# Substitutions in a minibinder directed at ribosomal protein uL14c

The target is large ribosomal subunit protein uL14c.

Target sequence: MIQPQSFLNVADNTGARKLMCIRVLNSSRKQTASLGDIILGVVKEAIPNMSVKKSEIVRAVIIRTSKSTRRAKHGGMSIRFDENAAVLINKEGLPRGTRIFGPVARELRDKHFLKILSLASEVV

Starting binder sequence: KYIIEYRMRPEIKSREERERNLRRAAERMREIRERLRRRGRRFEYRVEPDPNGDPILILRVYPPQ

In silico complex, binder last:
């Protein structure tokens, strides 16, 4: 699961490449975040001269995790990815970029991130 | 790459319920594989026994070319 000091790849075209989780925003009881959860993070790597800068504090939604996530609708089924990845969002929950790279976990549909899903090439 | 996996839940004790859940999971795995084939995606599918002898269904999906 994702927790403070976890690193995530940024899977959008905002210019941010890596971020570090500072805290979990939408689950105050738990110190961990999973697919579809929102985190506050700091940008650790960024492409120069783009809209998002290194050291910027950002909101992001988790779209992939390397640890398995159980799928409640299909008892016994789970999914895991080869990386932790997130997409940068604004306060309204909309993506800051215009493109999303790689697969997006279906759990984001249950969390109502419909615009992110519409920009994804694959929802798994 | 991502991995979709099915494991029998330990709280399911009834033979009938275990068979139903496994059948449902296998059908879901087949549907996913058919969708991946239609999209030309590379994947590997295997069935392995868990320590209790129940099948574990494992689908590994590779990124597109």
């Amino acid at each position: 699961m994702i927790q403070p000091q976890s690193f995530l790849n940024v899977a959008d075209n905002t210019g941010a490449r890596k971020l570090m989780c500072i805290r979990v925003l939408n689950s105050s009881r738990k110190q961990t975040a999973s697919l579809g959860d929102i985190i506050l993070g700091v940008v650790k790597e960024a492409i120069p001269n783009m809209s998002v800068k290194k050291s910027e504090i950002v909101r992001a939604v988790i779209i992939r995790t390397s640890k398995s996530t159980r799928r409640a609708k299909h008892g016994g089924m789970s999914i895991r990815f080869d990386e932790n990845a997130a997409v940068l969002i604004n306060k309204e929950g909309l993506p800051r970029g215009t493109r999303i790279f790689g697969p997006v976990a279906r759990e984001l549909r249950d969390k109502h991130f419909l615009k992110i899903l519409s920009l994804a090439s694959e929802v798994v | 790459k991502y991995i979709i996996e099915y494991r029998m839940r330990p709280e399911i004790k009834s033979r009938e319920e275990r068979e139903r859940n496994l059948r449902r999971a296998a059908e879901r795995m087949r549907e996913i594989r058919e969708r991946l084939r239609r999209r030309g995606r590379r994947f590997e599918y295997r069935v392995e026994p868990d320590p209790n002898g129940d099948p574990i269904l494992i689908l590994r999906v590779y990124p597109p070319q």

All structures and binding changes described here are computed predictions, not measurements.

## 1. Y6->M

Y6, on the binder's first strand, rests against target G76 and M77. Y6->M makes the binder, by prediction, bind far worse than the starting design, which remains the running best. The binder adopts a different pose, with M6 against target I79. A flexible methionine probably cannot replace the flat ring that lies over the target's glycine.

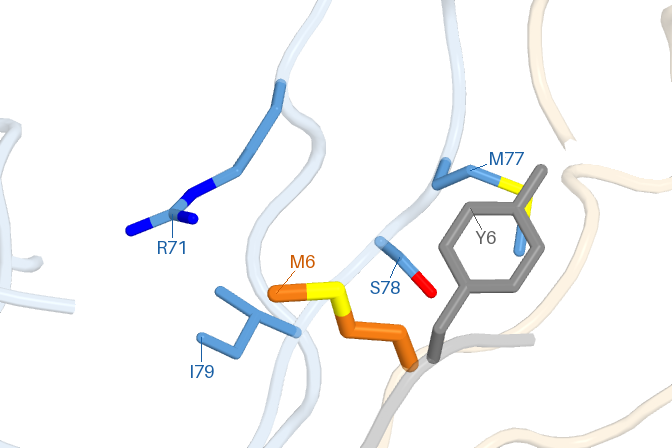
Y6->M with the old binder laid onto the new pose, showing the old side chain in gray, the new in orange, and target R71, M77, S78 and I79 in blue. The close-ups each come from a single predicted structure, whose polar contacts are dashed; only those that persist from model to model count as bonds in the text.

## 2. I3->T and R28->I

Binder I3, on the first strand, pairs its backbone with target R80 and leans on that residue. R28, on the binder's first helix, touches target M77 and lies near target R106. With both substitutions in place, the binder is predicted to outbind the running best, and both are carried forward.

T3 preserves the contacts with R80, while I28 meets target H74 and M77. Relief of charge repulsion and a nonpolar partner for M77 could explain the gain, although neither substitution is tested alone.

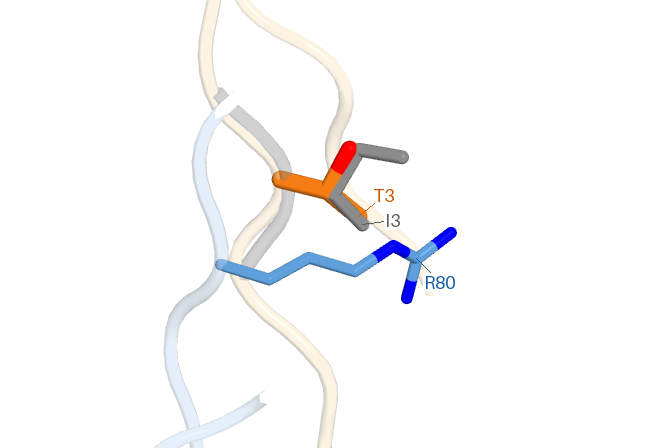
I3->T beside target R80.

## 3. R41->Y

Binder loop residue R41 forms a salt bridge with target E122. If R41->Y is engineered into this binder, the target is expected to find it a far looser partner. Y41 only grazes E122, suggesting that a neutral ring cannot stand in for the charge pair.

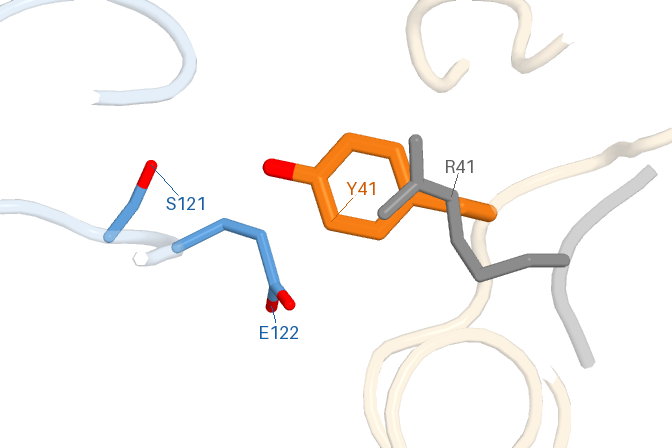
R41->Y near target S121 and E122.

## 4. I4->E and Y6->R

On the binder's first strand, I4 contacts target I79, and Y6 covers target G76 and M77. Together, the substitutions seem to diminish predicted affinity sharply. The pose changes, and neither new residue keeps a stable contact. Charged groups plausibly suit this largely nonpolar patch poorly, but their separate effects are unresolved.

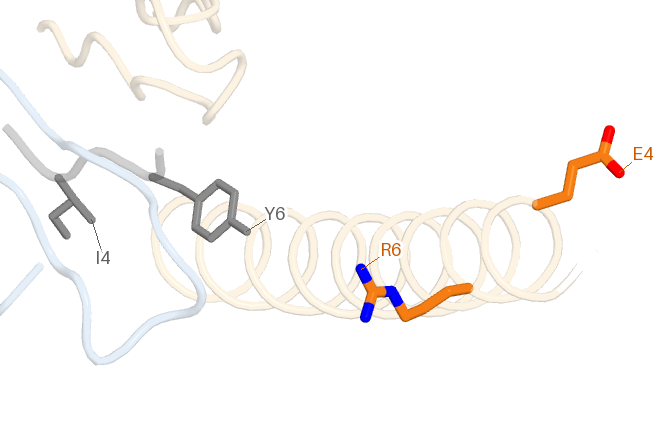
I4->E and Y6->R, with the old binder laid onto the new pose.

## 5. R41->H

This mutant again replaces the binder arginine that pairs with target E122. R41->H makes the modelled binder bind worse than the running best. H41 scarcely reaches E122, probably because histidine is shorter and mostly uncharged at neutral pH.

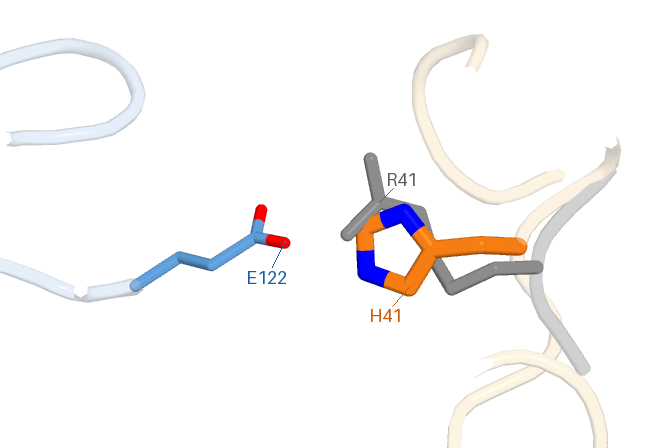
R41->H near target E122.

## 6. I28->M and R39->Q

In the binder's helix, I28 contacts target H74 and M77, while R39 brushes target E122. With these substitutions in place, the binder appears to match the running best in predicted affinity, and neither is retained. M28 keeps the same partners, whereas Q39 has no persistent contact. Position 28 apparently accepts another nonpolar side chain.

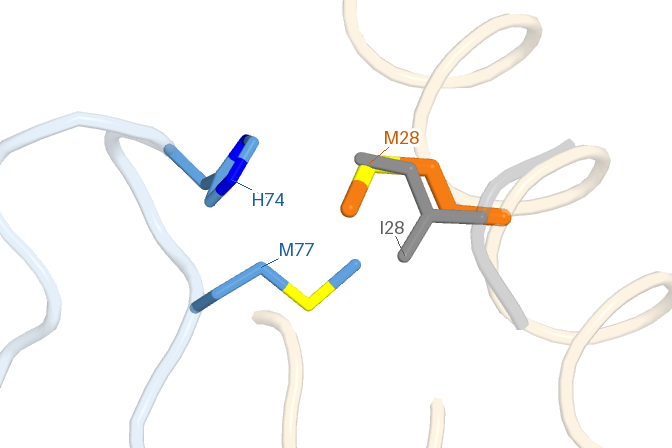
I28->M beside target H74 and M77.

## 7. K1->G and R7->E

These positions flank the binder's first strand. K1 touches and hydrogen-bonds to target D82, and R7 pairs its backbone with target G76. The target is predicted to find this mutant a looser partner.

The strand slips along the target: E7 pairs with target S78 and T3 with target D82, leaving G1 only fleeting contact with D82 and E83. Binder Y2 leaves target F81, E122 and V124 for R64 and G102. The altered pairing probably explains the loss, though either substitution could cause it.

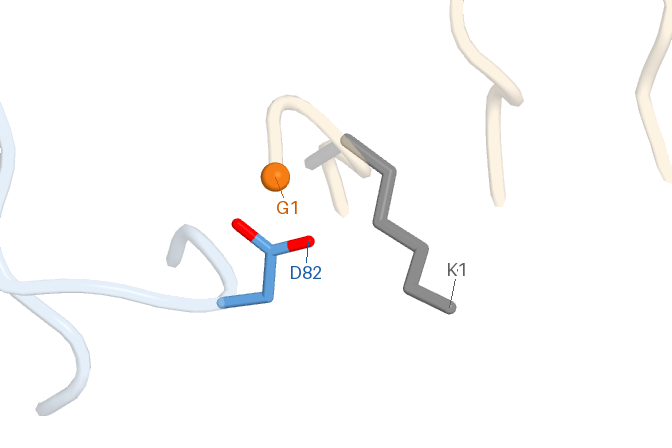
K1->G near target D82, with the old binder laid onto the new pose.

## 8. M8->P and M29->A

Binder loop residue M8 has no stable target contact, whereas helical M29 lies against target M77. The pair of substitutions seems to diminish computed affinity.

A29 hardly reaches M77, and P8 stays out of contact. Binder Y6, R7 and R9 all lose hold of target G76, although I4 gains target M77 and R9 gains target R70. Either reduced packing from alanine or a loop constrained by proline could be responsible.

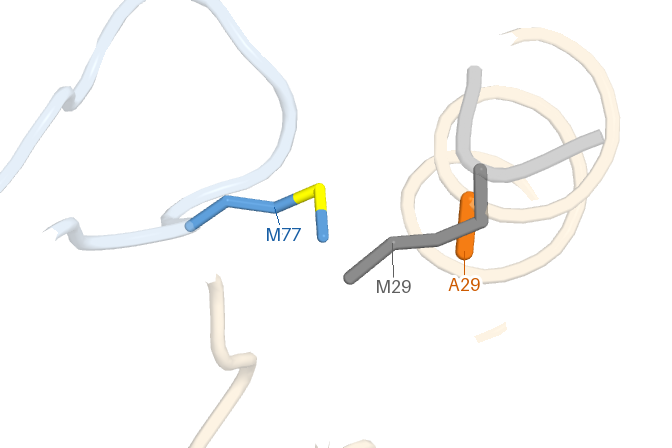
M29->A beside target M77.

## 9. R41->L

Here leucine replaces binder R41, the salt-bridge partner of target E122. R41->L makes the binder bind worse in the prediction. L41 makes only marginal contact, and binder R39 takes up a bridge to E122 without restoring the loss. All three replacements thus point to a need for a long, positive side chain at position 41.

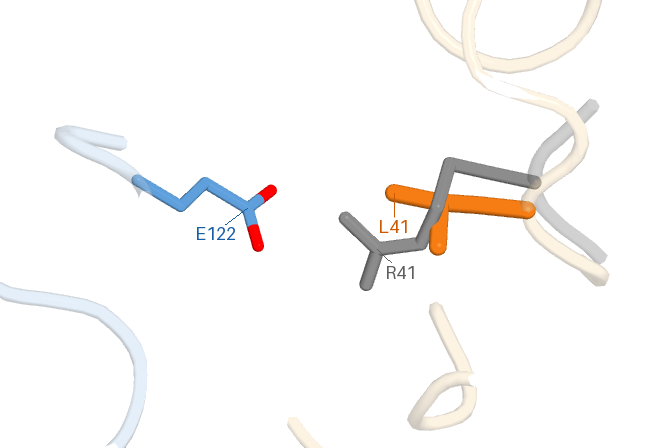
R41->L near target E122.

## 10. E5->Y and E31->R

In the running best, strand residue E5 pairs its backbone with target S78 and forms a salt bridge with target R80. Helical E31 has no lasting target contact. With both substitutions, the binder is predicted to underperform the running best by a wide margin.

Y5 lies against R80 and moves its backbone pairing there, binder I28 loses target M77, and R31 remains unengaged. The lost charge pair and displaced backbone bond are plausible causes, although E5->Y is not isolated.

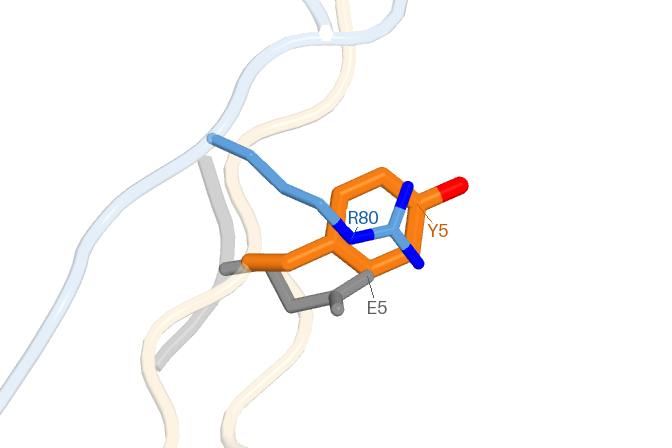
E5->Y beside target R80, with the old binder laid onto the new pose.

## 11. R39->N

R39, in the binder's helix, only skims target E122. If R39->N is introduced, the target is expected to find an essentially unchanged partner, and the running best stands. N39 makes no consistent contact, suggesting that this position matters little while binder R41 engages E122.

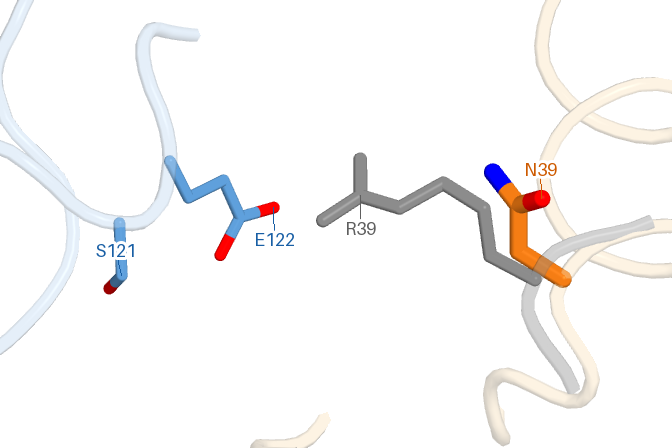
R39->N near target S121 and E122.

## 12. T3->M and R7->H

Binder T3 touches target R80 and pairs with its backbone, while binder R7 pairs with target G76. These substitutions seem to diminish predicted affinity greatly.

The strand slips, pairing M3 with target D82 and H7 with target S78. Binder K1 loses D82, and Y2 gains target R64, E83 and G102. Mutant 7 also replaces R7 and slips similarly, so this arginine may help set the alignment, but both mutants carry a second substitution.

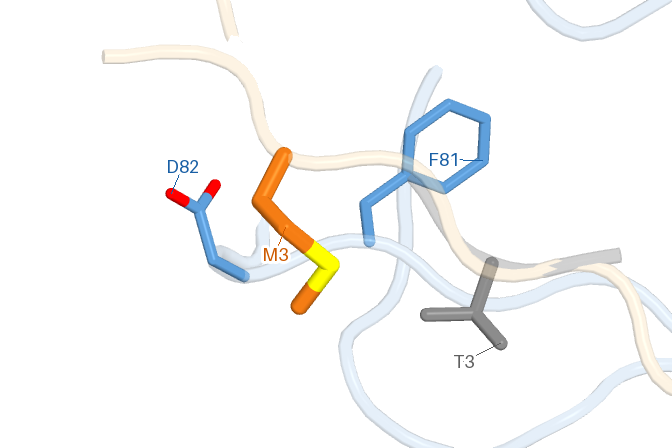
T3->M near target F81 and D82, with the old binder laid onto the new pose.

## 13. Y6->W and E31->R

Binder Y6 covers target G76 and M77, while E31 on the helix has no regular partner in the target. The substitutions leave the binder predicted to bind about as well as before, and are not kept.

W6 maintains the packing and adds a hydrogen bond to the backbone of target G75, without evident benefit. A larger ring seems acceptable here. Tolerance of E31->R also suggests that E5->Y drives the loss in mutant 10.

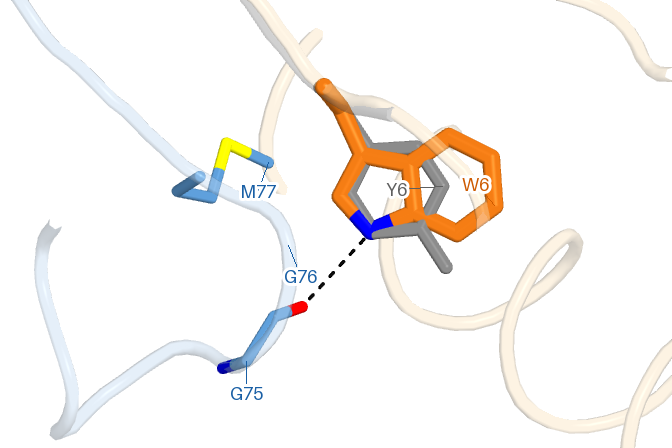
Y6->W beside target G75, G76 and M77.

## 14. K1->R and R24->Q

Binder K1 rests on target D82 and bonds to it through the backbone, while helical R24 lightly touches target H74. With both changed, the binder roughly matches the running best in the model and does not replace it.

R1 retains the hydrogen bonds, Q24 remains peripheral, and binder I28 loses target M77 at no apparent cost. Conserving the charge and backbone bonds at position 1 may explain the tolerance.

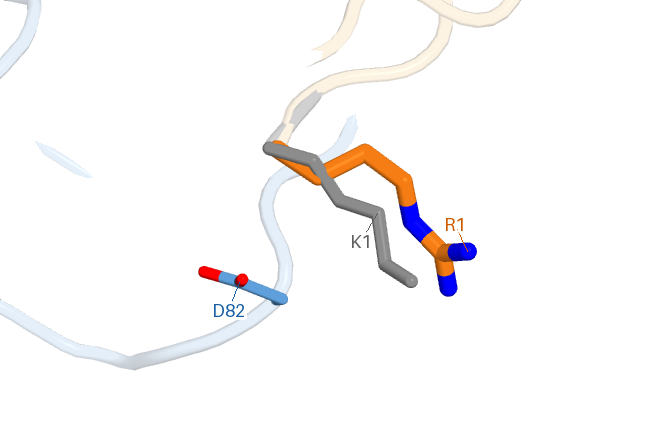
K1->R beside target D82.

## 15. T3->D and I28->T

Binder T3 pairs with and lies against target R80, and binder I28 contacts target H74 and M77. Given these substitutions, the target is expected to find the binder a looser partner.

D3 keeps the backbone bond and gains a salt bridge to R80, but binder E5 loses its own, so the bridge merely changes hands. The polar T28 retains only slight contact with M77. Competition for R80, poorer nonpolar packing, or both may underlie the decline.

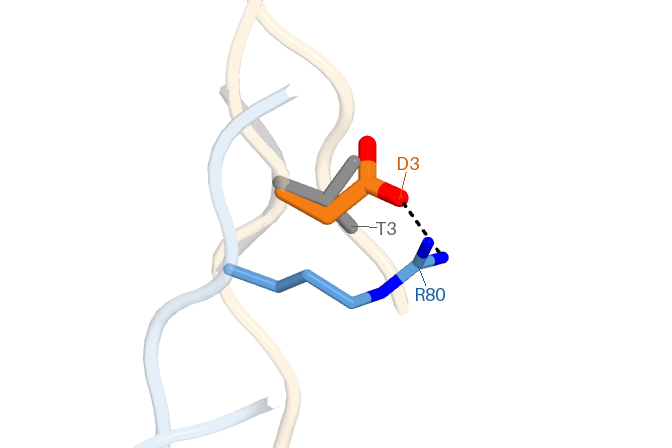
T3->D beside target R80.

## 16. Y6->H and I28->V

Binder Y6 and I28 both contact target M77, with Y6 also on target G76 and I28 on target H74. The substitutions seem to leave predicted affinity intact, and the running best is unchanged.

H6 preserves the tyrosine's contacts, while V28 keeps only M77. Tyrosine, tryptophan and histidine all serve at position 6 where methionine does not, which implies a preference for a flat ring.

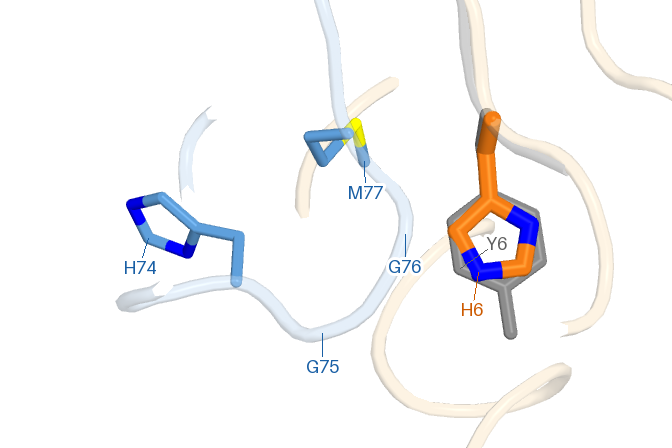
Y6->H near target H74, G75, G76 and M77.

## 17. R9->P

R9, in the loop after the binder's first strand, lies against target G75 and G76, close to the like charge of target R70. R9->P makes the binder bind better in the prediction and joins the running best.

P9 stays on G76, and binder E5 gains a backbone hydrogen bond to target S78, although binder I28 loses target M77. Proline probably helps by removing repulsion, and may also stiffen the loop.

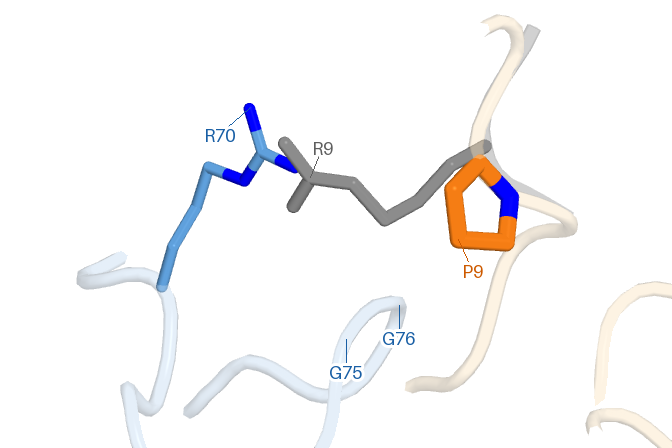
R9->P near target R70, G75 and G76.

## 18. K1->G and I4->R

Binder K1 touches and hydrogen-bonds to target D82, and strand residue I4 sits against target I79. With both substitutions in place, the binder is predicted to outbind the running best, and both are carried forward.

G1 keeps the backbone bonds. R4 spans target I79 and V124 despite the nearby positive charge of target R71, presumably using its long aliphatic stem. Binder Y2 gains I79, I28 regains target M77, and R60, on the binder's third strand, exchanges its proximity to target R80 for a salt bridge with D82. This mutant alone cannot apportion the credit.

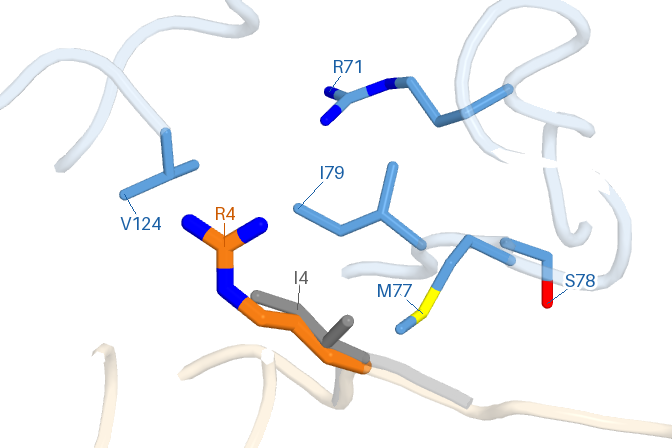
I4->R among target R71, M77, S78, I79 and V124.

## 19. G1->K

Binder G1 hydrogen-bonds to target D82 through its backbone, and this mutant restores lysine while retaining R4. G1->K seems to diminish predicted affinity, so glycine stays.

K1 keeps those bonds and settles against D82, while binder R60 loses its bridge and again lies near target R80. The comparison isolates a benefit of glycine in this background, probably because it leaves D82 accessible to R60. The separate contribution of R4 remains unknown.

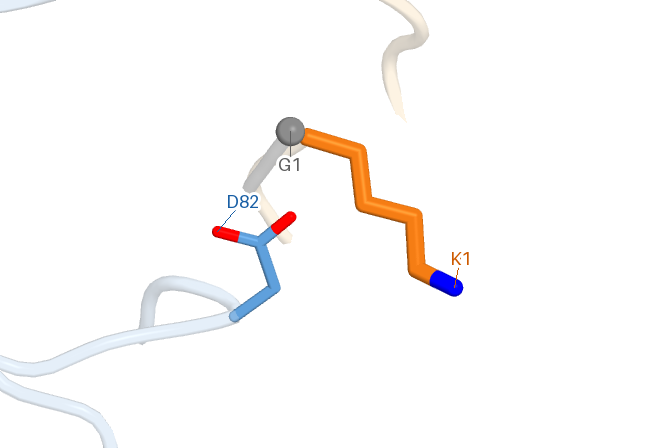
G1->K beside target D82.

## The preferred design and its interface

The overall best is mutant 18, which carries K1->G, I3->T, I4->R, R9->P and R28->I. It is predicted to bind far better than the starting design, and its interface is modelled with confidence.

Final binder sequence: GYTREYRMPPEIKSREERERNLRRAAEIMREIRERLRRRGRRFEYRVEPDPNGDPILILRVYPPQ

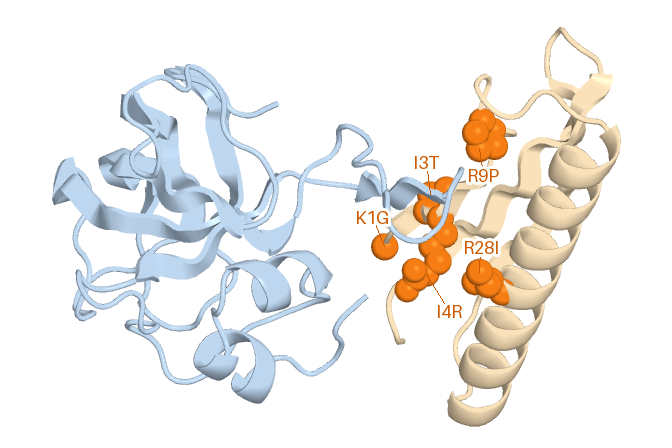
The final complex, with the target in pale blue, the binder in pale orange, and side chains that differ from the start as orange spheres.

The predictions favor a binder strand whose backbone pairs positions 1, 3, 5 and 7 with target D82, R80, S78 and G76, respectively. In the best design, glycine at 1 appears to leave room for binder R60 to reach D82, threonine at 3 rests on R80, glutamate at 5 bridges to it, and arginine is retained at 7.

Around this strand, they favor nonpolar packing. Binder Y2 lies among target I79, F81, P103 and V124 and hydrogen-bonds to target E122, while position 4 offers an aliphatic surface to I79. Position 6 prefers an aromatic ring over target G76 and M77, supported by nonpolar side chains at 28 and 29. At the edges, arginine at 41 complements E122 and proline at 9 avoids repelling target R70, whereas position 39 is permissive.

The changes to avoid, on these predictions, are those that shift the strand pairing, remove the ring at 6, neutralize position 41, place a competing acid at 3, or leave M77 facing a polar residue at 28 or a very small one at 29.